# Minibinder design against a Mesorhizobium NusG-like protein

The target is a NusG-like N-terminal domain-containing protein from an unclassified Mesorhizobium.

Target sequence: MARQHPLPLRRARRSVDRQGRTLPGAIPMARSEGTSSSMNNEEKFMKSPHWYVIRPTFRGEIRCADEMKAAEIEHFLPMYGRWTLVRHTKGRRKEVRLPLLPGYLFGRLSGDDFTKLHDRRHFRHFDGIVKPLNAPRPVFVDDAKIEQLRAECEAGRFDQGKARSGEGYLPGDRILINEGPLAGTWATFKDGRTKPGCVRVIIDRMFGKDTVTRIEEAFIEAA

Starting binder: DDDDDDDDDDAEAALSALVAILGAILIEALGDEYAKEQVRDLKRYVRRARRRGRVTPARAFRFVLRFLVRFLREAEELAEEERQQ

The predicted pose of the binder on its target:
């Protein structure tokens, strides 16, 4: 699947060119005027905090969140758990916690929080606030959507942590063996029904028959 | 097991929730019809790929995450290009 399918983003971007990139039928700029949401956004600096999408510096999500915490700015860095293979340990896995949206987090901003975020003495890992192409200022996100995302993250909905050997492959996938005595050999993924950290693969006609063999999962990659 | 596996149902629910919740947040934050179209195309793509059994839920999940981040970054790049002109 992933090898044969282009990313959906390329298809959607085909309608944008250099001279008309904001309006080539895919971005109806005039439609965003006069919506009720625009009026609600105008009130955000005066009365109550709202959620915005924050862009930290490269790999600075946690540090930016820490800076916001120190400044008493409410924030939310959505995270999920994933089990990753520790190389050279015969298939040992460890759980890591990763940003759900790498390069982004959420901040609930009001009053002079916007000015505080640009004070480099206290914010070294803040890089900006996401804003729409055709708007002069950032647009906030509804509280309910942020709280729904938080609830799902806290419930572990997005955790990928119960990996068995070979969980990222389907039977029949073509794989390349990158390490070990069979390095450079193409094979067909069969299953993970073997020792932890190993998978079974089929090597075509090694002795006149397809040969099923066990190999460390860390030694293979998808074609 | 492929038949009646509750783990598969949970994985499909996680994928569906990811696309729906993050998609809605991104549409709101970017505030335009381009964002709506991209999320709709993503939903169709994921639904088609899953229906054909050509991708595991775990791979689909990671694909959706990468797509949403790339979409955000490209939308920001387009906005920056407009300001420089």
């Amino acid at each position: 699947m992933a090898r044969q399918h282009p990313l959906p983003l390329r298809r959607a971007r085909r309608s944008v060119d250099r001279q008309g990139r904001t309006l080539p039928g895919a971005i109806p700029m005039a439609r965003s005027e006069g919506t009720s949401s625009s009026m609600n956004n105008e009130e955000k600096f005066m009365k109550s905090p709202h959620w915005y999408v924050i862009r930290p510096t490269f790999r600075g999500e946690i540090r930016c969140a820490d800076e916001m915490k120190a400044a008493e700015i409410e924030h939310f860095l959505p995270m999920y758990g994933r089990w990753t293979l520790v190389r050279h340990t015969k298939g040992r896995r460890k759980e890591v916690r990763l940003p759900l949206l790498p390069g982004y987090l959420f901040g609930r901003l009001s009053g002079d929080d916007f000015t505080k975020l640009h004070d480099r003495r206290h914010f070294r890992h803040f890089d900006g606030i996401v804003k729409p192409l055709n708007a002069p200022r950032p647009v906030f996100v509804d509280d309910a959507k942020i709280e729904q995302l938080r609830a799902e993250c806290e419930a572990g909905r997005f955790d990928q942590g119960k990996a068995r050997s070979g969980e990222g492959y389907l039977p029949g996938d073509r794989i390349l063996i990158n390490e070990g005595p069979l390095a450079g050999t193409w094979a067909t993924f069969k299953d993970g029904r073997t020792k932890p950290g190993c998978v079974r693969v089929i090597i075509d006609r090694m002795f006149g028959k397809d040969t099923v063999t066990r190999i460390e999962e860390a030694f293979i990659e998808a074609a | 097991d492929d038949d009646d596996d509750d783990d598969d149902d949970d994985a499909e629910a996680a994928l569906s929730a990811l696309v729906a919740i993050l998609g809605a947040i991104l549409i709101e934050a970017l505030g335009d019809e381009y964002a709506k179209e991209q999320v709709r195309d993503l939903k169709r793509y994921v639904r088609r790929a899953r229906r054909r059994g050509r991708v595991t839920p775990a791979r689909a999940f990671r694909f959706v995450l990468r797509f949403l981040v790339r979409f955000l970054r490209e939308a920001e790049e387009l906005a920056e290009e407009e300001r420089q002109q």

All structures and binding outcomes here are computed rather than measured.

## The outer ends of helices 1 and 3

The first candidate is A13D, at a helix 1 alanine that grazes target R157. If it is introduced into the binder, binding is predicted to weaken sharply. The aspartate forms no salt bridge with R157, the binder shifts, and its L22, F71 and L72 lose contact with target L100, L9 and V130, respectively. Aspartate suits helices less than alanine does, which may contribute.

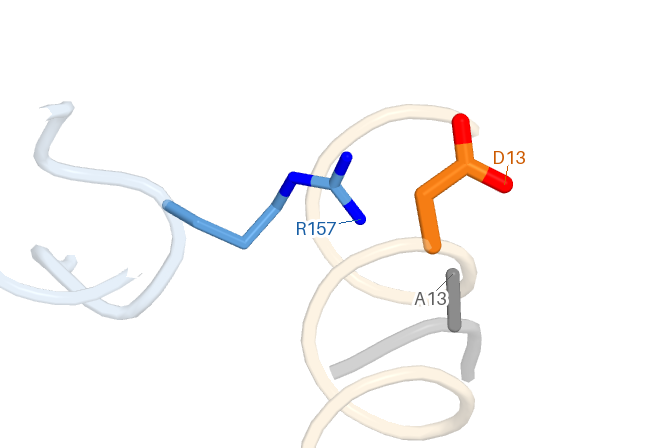
A13D beside target R157, with the old side chain in gray, the new one in orange and the target in blue. Only one of the repeated predictions is pictured each time, with dashes for its possible hydrogen bonds; the text counts only contacts that most of the models share.

E82Q removes the charge from a helix 3 glutamate that brushes target L133. There is reason to expect much weaker binding than with the starting design, still the incumbent. Binder Q82 and L78 settle against L133, but the binder moves and loses contacts with target L7, L9 and V130. The local gain seems to cost packing elsewhere.

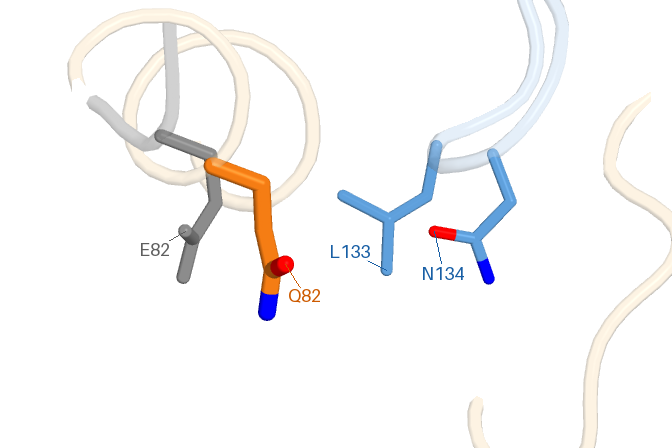
E82Q with target L133 and N134.

E77R reverses the charge at a helix 3 position with no lasting target contact. The short version: likely better binding in the model, so E77R joins the incumbent. The arginine finds no steady partner either, although binder A17 now meets target R157 and binder Y34 meets target L133. No direct contact explains the gain.

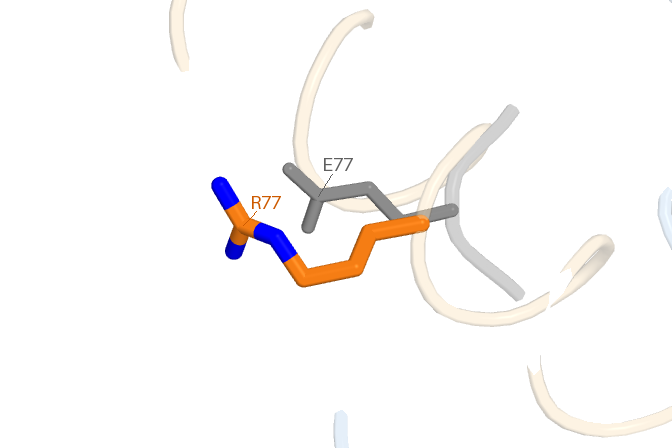
E77R, with no target residue near enough to show.

A13D is next added to the E77R incumbent, where the alanine still grazes target R157. With this edit, predicted binding weakens greatly. The aspartate again only skims R157, and the binder shifts, giving up the contacts gained with E77R and that of its L72 with target V130. A nearby positive charge is apparently not enough to accommodate aspartate.

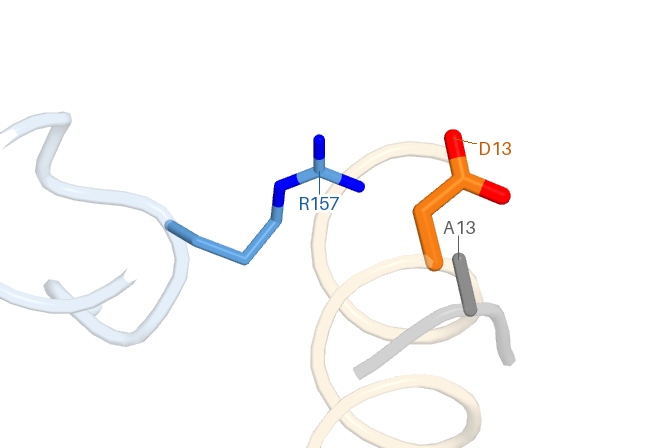
A13D next to target R157.

## The loop and the interface margins

T56S removes a methyl group from a binder loop residue that has no regular partner on the target. There is reason to expect neither stronger nor weaker binding, and the incumbent stays. Serine is equally uninvolved, so the methyl probably matters little.

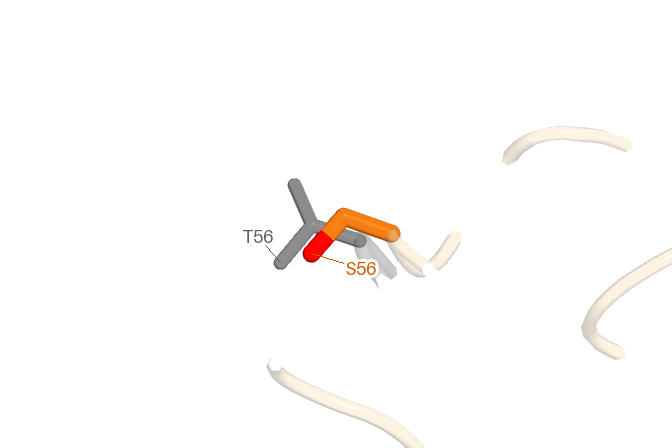
T56S, with no target residue close enough to draw.

E82Q is now tried alongside E77R, with the glutamate again brushing target L133. The short version: likely worse binding, as computed. Glutamine only skims target L133 and N134, and the contacts do not explain the decline.

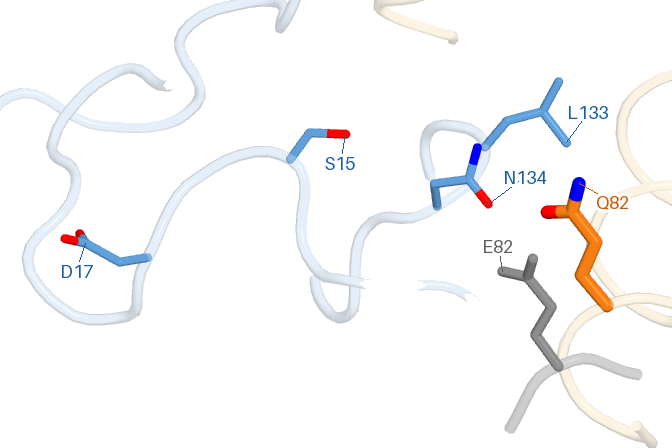
E82Q with target S15, D17, L133 and N134.

A11M lengthens a helix 1 side chain that makes no consistent target contact. If it is introduced, binding is predicted to weaken greatly. Methionine reaches target Q160, but binder D41 loses its salt bridge to target R10, and binder L72 leaves target V130. These distant losses may outweigh the new contact.

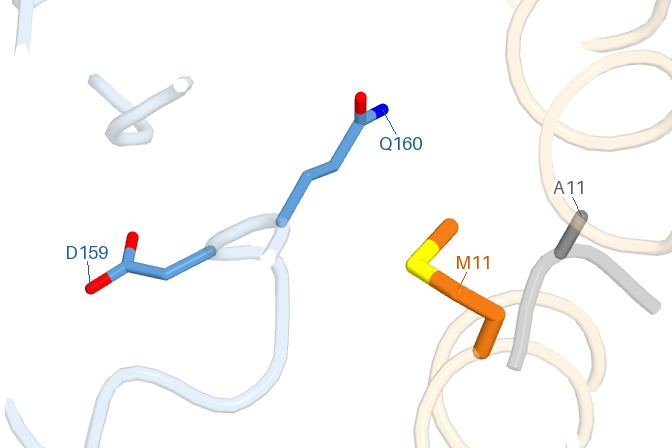
A11M with target D159 and Q160.

## Along helix 3

R62L replaces a binder arginine in glancing contact with the like-charged target R82. There is reason to expect much weaker binding. Leucine lies against target G168, Y169 and L170, and binder R66 pairs with target D173, but the binder shifts and loses contacts with target R157 and V130. The new patch may draw it out of a better arrangement.

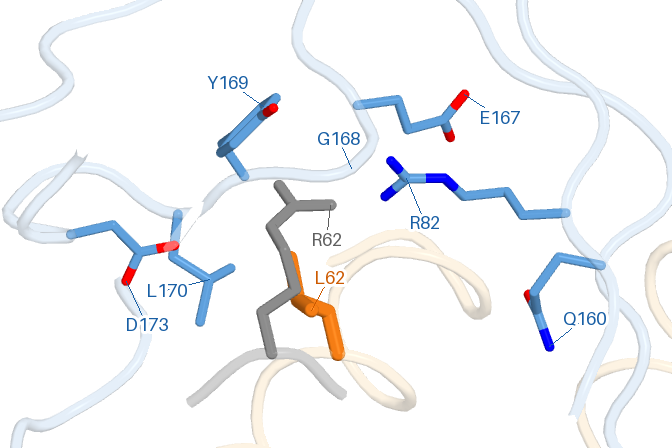
R62L with target residues including R82, G168, Y169, L170 and D173.

R66L replaces the arginine one turn along, which has no steady target partner. The short version: predicted binding is far worse. Leucine finds no partner either, and in a shifted pose binder Y34 leaves target A12 and L133, while binder D41 parts from target R10. Nothing in position 66's own contacts accounts for this.

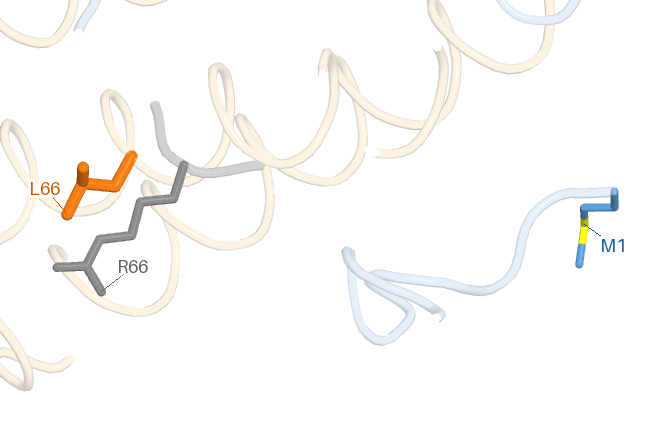
R66L with target M1.

E76L changes a binder glutamate that forms a salt bridge with target R55, hydrogen-bonds to target Y104 and rests against target V130. If leucine goes here, binding is predicted to weaken severely. No reliable pose emerges, so new contacts cannot be read. Leucine can supply neither polar interaction, which is the likely cause.

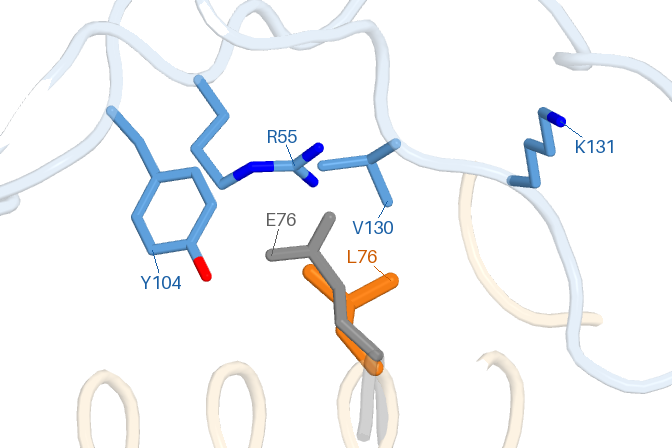
E76L overlaid on the incumbent's pose, with target R55, Y104, V130 and K131.

L78F enlarges a binder leucine that lightly touches target A12 and L133. There is reason to expect far weaker binding. The ring makes no lasting target contact, the pose changes, and binder Y34 and D41 lose target A12 and R10, respectively. The added bulk may disturb how the binder's helices sit.

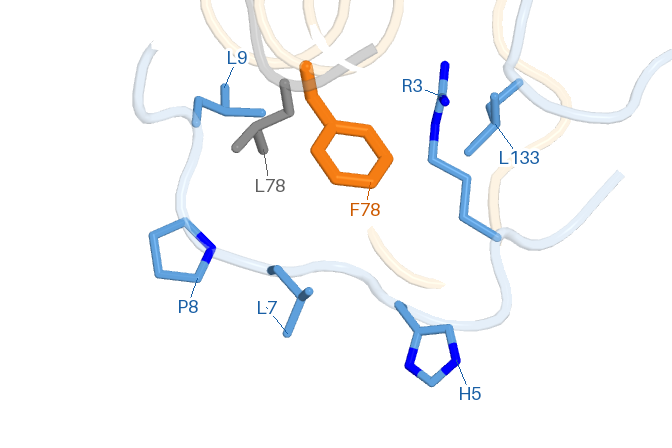
L78F with target residues including H5, L7, L9 and L133.

R62W returns to the binder arginine that grazes target R82. The short version: likely much worse binding in the model. The variant cannot be placed with confidence. Since leucine also fares badly, this position may need a charged or polar side chain, despite the like charge nearby.

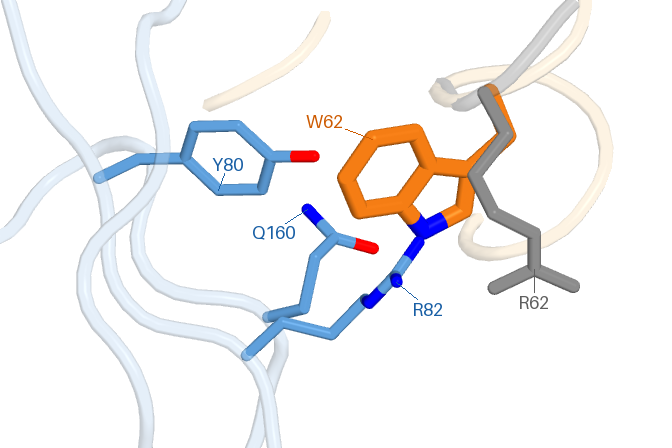
R62W overlaid on the incumbent's pose, with target Y80, R82 and Q160.

F61K replaces a binder ring nestled against target Y80, F158 and Q160. If it is introduced, predicted binding falls steeply. There is no dependable pose to inspect. Lysine probably sacrifices aromatic packing while bringing a charge into a largely nonpolar site.

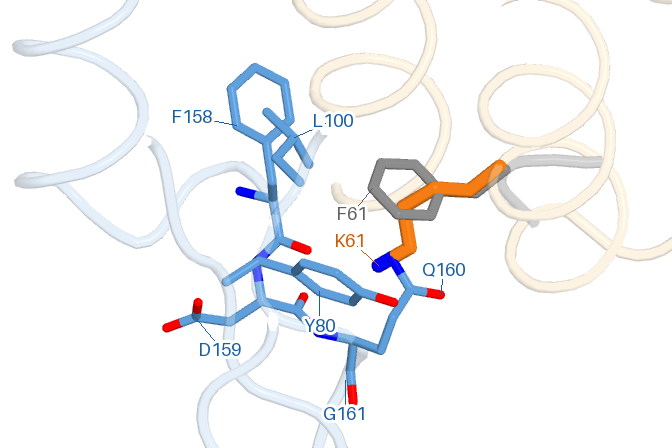
F61K overlaid on the incumbent's pose, with target residues including Y80, L100, F158 and Q160.

L65Q puts a polar amide where a binder leucine lies against target Y80 and L100. There is reason to expect stronger binding, and the incumbent becomes L65Q+E77R. Glutamine stays against Y80 and hydrogen-bonds to both Y80 and the L100 backbone. Elsewhere, binder Q38 gains a hydrogen bond to the backbone of target R10, while binder Y34 leaves target L133. The amide likely helps by satisfying polar groups that leucine can only cover.

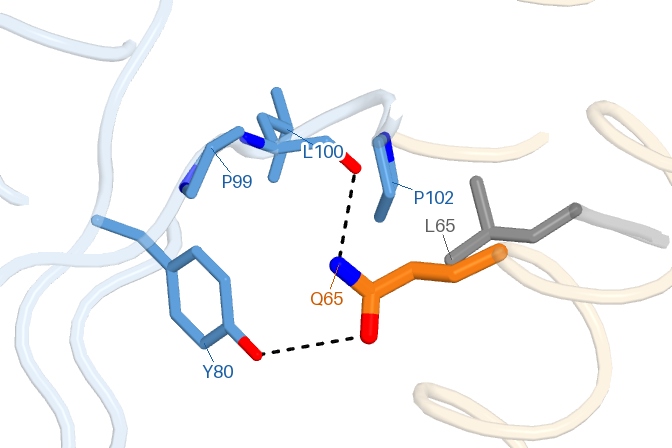
L65Q with target Y80, P99, L100 and P102.

## The ends of helix 3 and the side of helix 2

E82Q is tried on L65Q+E77R, where the glutamate skims target T22, L133 and N134. The short version: likely no change in predicted binding, so the incumbent stays. Glutamine rests on target L23 and binder Y34 regains target L133. Binder R62 moves away from target R82, and binder Q65 loses its hydrogen bond to target Y80. These changes may offset one another.

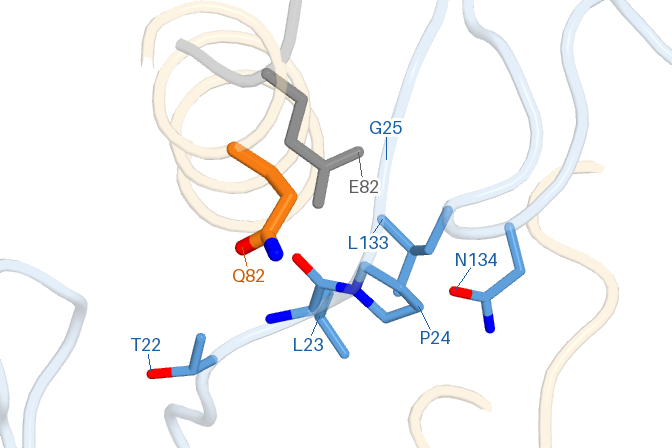
E82Q with target residues including T22, L23, L133 and N134.

A58E adds a negative charge where a helix 3 alanine sits against target E167. If it is introduced, binding is predicted to stay about the same, and the edit is not kept. Glutamate only brushes target Q160, perhaps repelled by E167. The binder shifts and loses contacts with target L9, R10 and A12, and it is unclear why this costs so little.

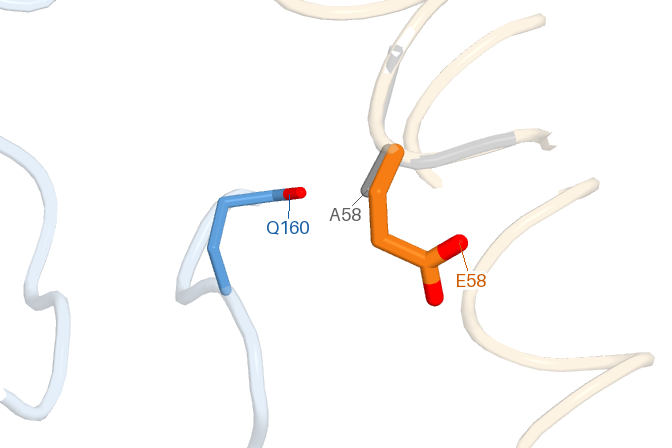
A58E with target Q160.

E37N shortens and neutralizes a helix 2 glutamate in light contact with target R10 and R13. There is reason to expect neither stronger nor weaker binding, so the incumbent holds. Asparagine has no steady partner, binder Q65 loses its hydrogen bond to target Y80, and binder E74 leaves target L9. The glutamate's loose approach to the arginines probably contributes little.

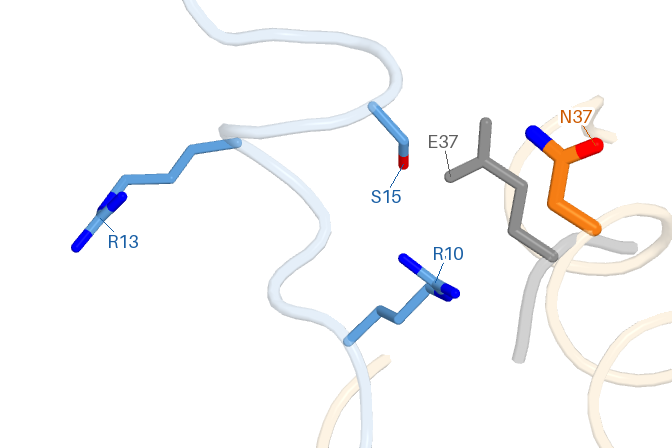
E37N with target R10, R13 and S15.

## The whole interface

The best design is L65Q+E77R, predicted to bind far better than the starting binder, with a confidently modelled interface.

Final binder: DDDDDDDDDDAEAALSALVAILGAILIEALGDEYAKEQVRDLKRYVRRARRRGRVTPARAFRFVQRFLVRFLREAERLAEEERQQ

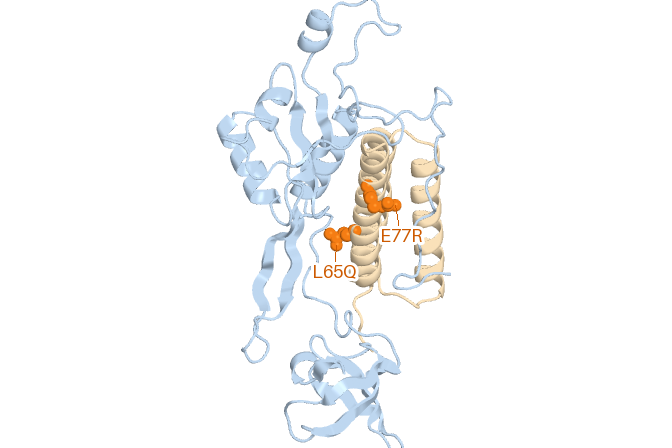
The final complex, with the target in pale blue, the binder in pale orange and the edited side chains as orange spheres.

The predictions favor a nonpolar face on helix 1, where binder L18, I21, L22 and I25 cover a patch including target L100, F106, V141, L149 and F158. Beside it, binder E28 pairs with target K145, while helices 2 and 3 hold the target's N-terminal stretch around L7, L9 and R10. These roles come from the modelled structure and are not directly tested by edits.

On helix 3, the predictions favor an aromatic ring at 61 against target Y80 and F158, and an acid at 76 for target R55 and Y104. They prefer glutamine to leucine at 65, possibly for its bond to the target L100 backbone, since the bond to Y80 can disappear with little effect. Arginine is preferred to glutamate at 77, for no visible reason. Binder L72 on target V130 also looks worth preserving, as that contact vanishes in several steep predicted declines.

The predictions argue against hydrophobic replacements for binder R62, R66 and E76, and against aspartate at 13, methionine at 11, lysine at 61 and phenylalanine at 78. Glutamine at 82 ranges from very harmful to neutral, depending on the other edits present. Overall, they favor matching polar groups within the existing interface over reaching for new contacts at its edges.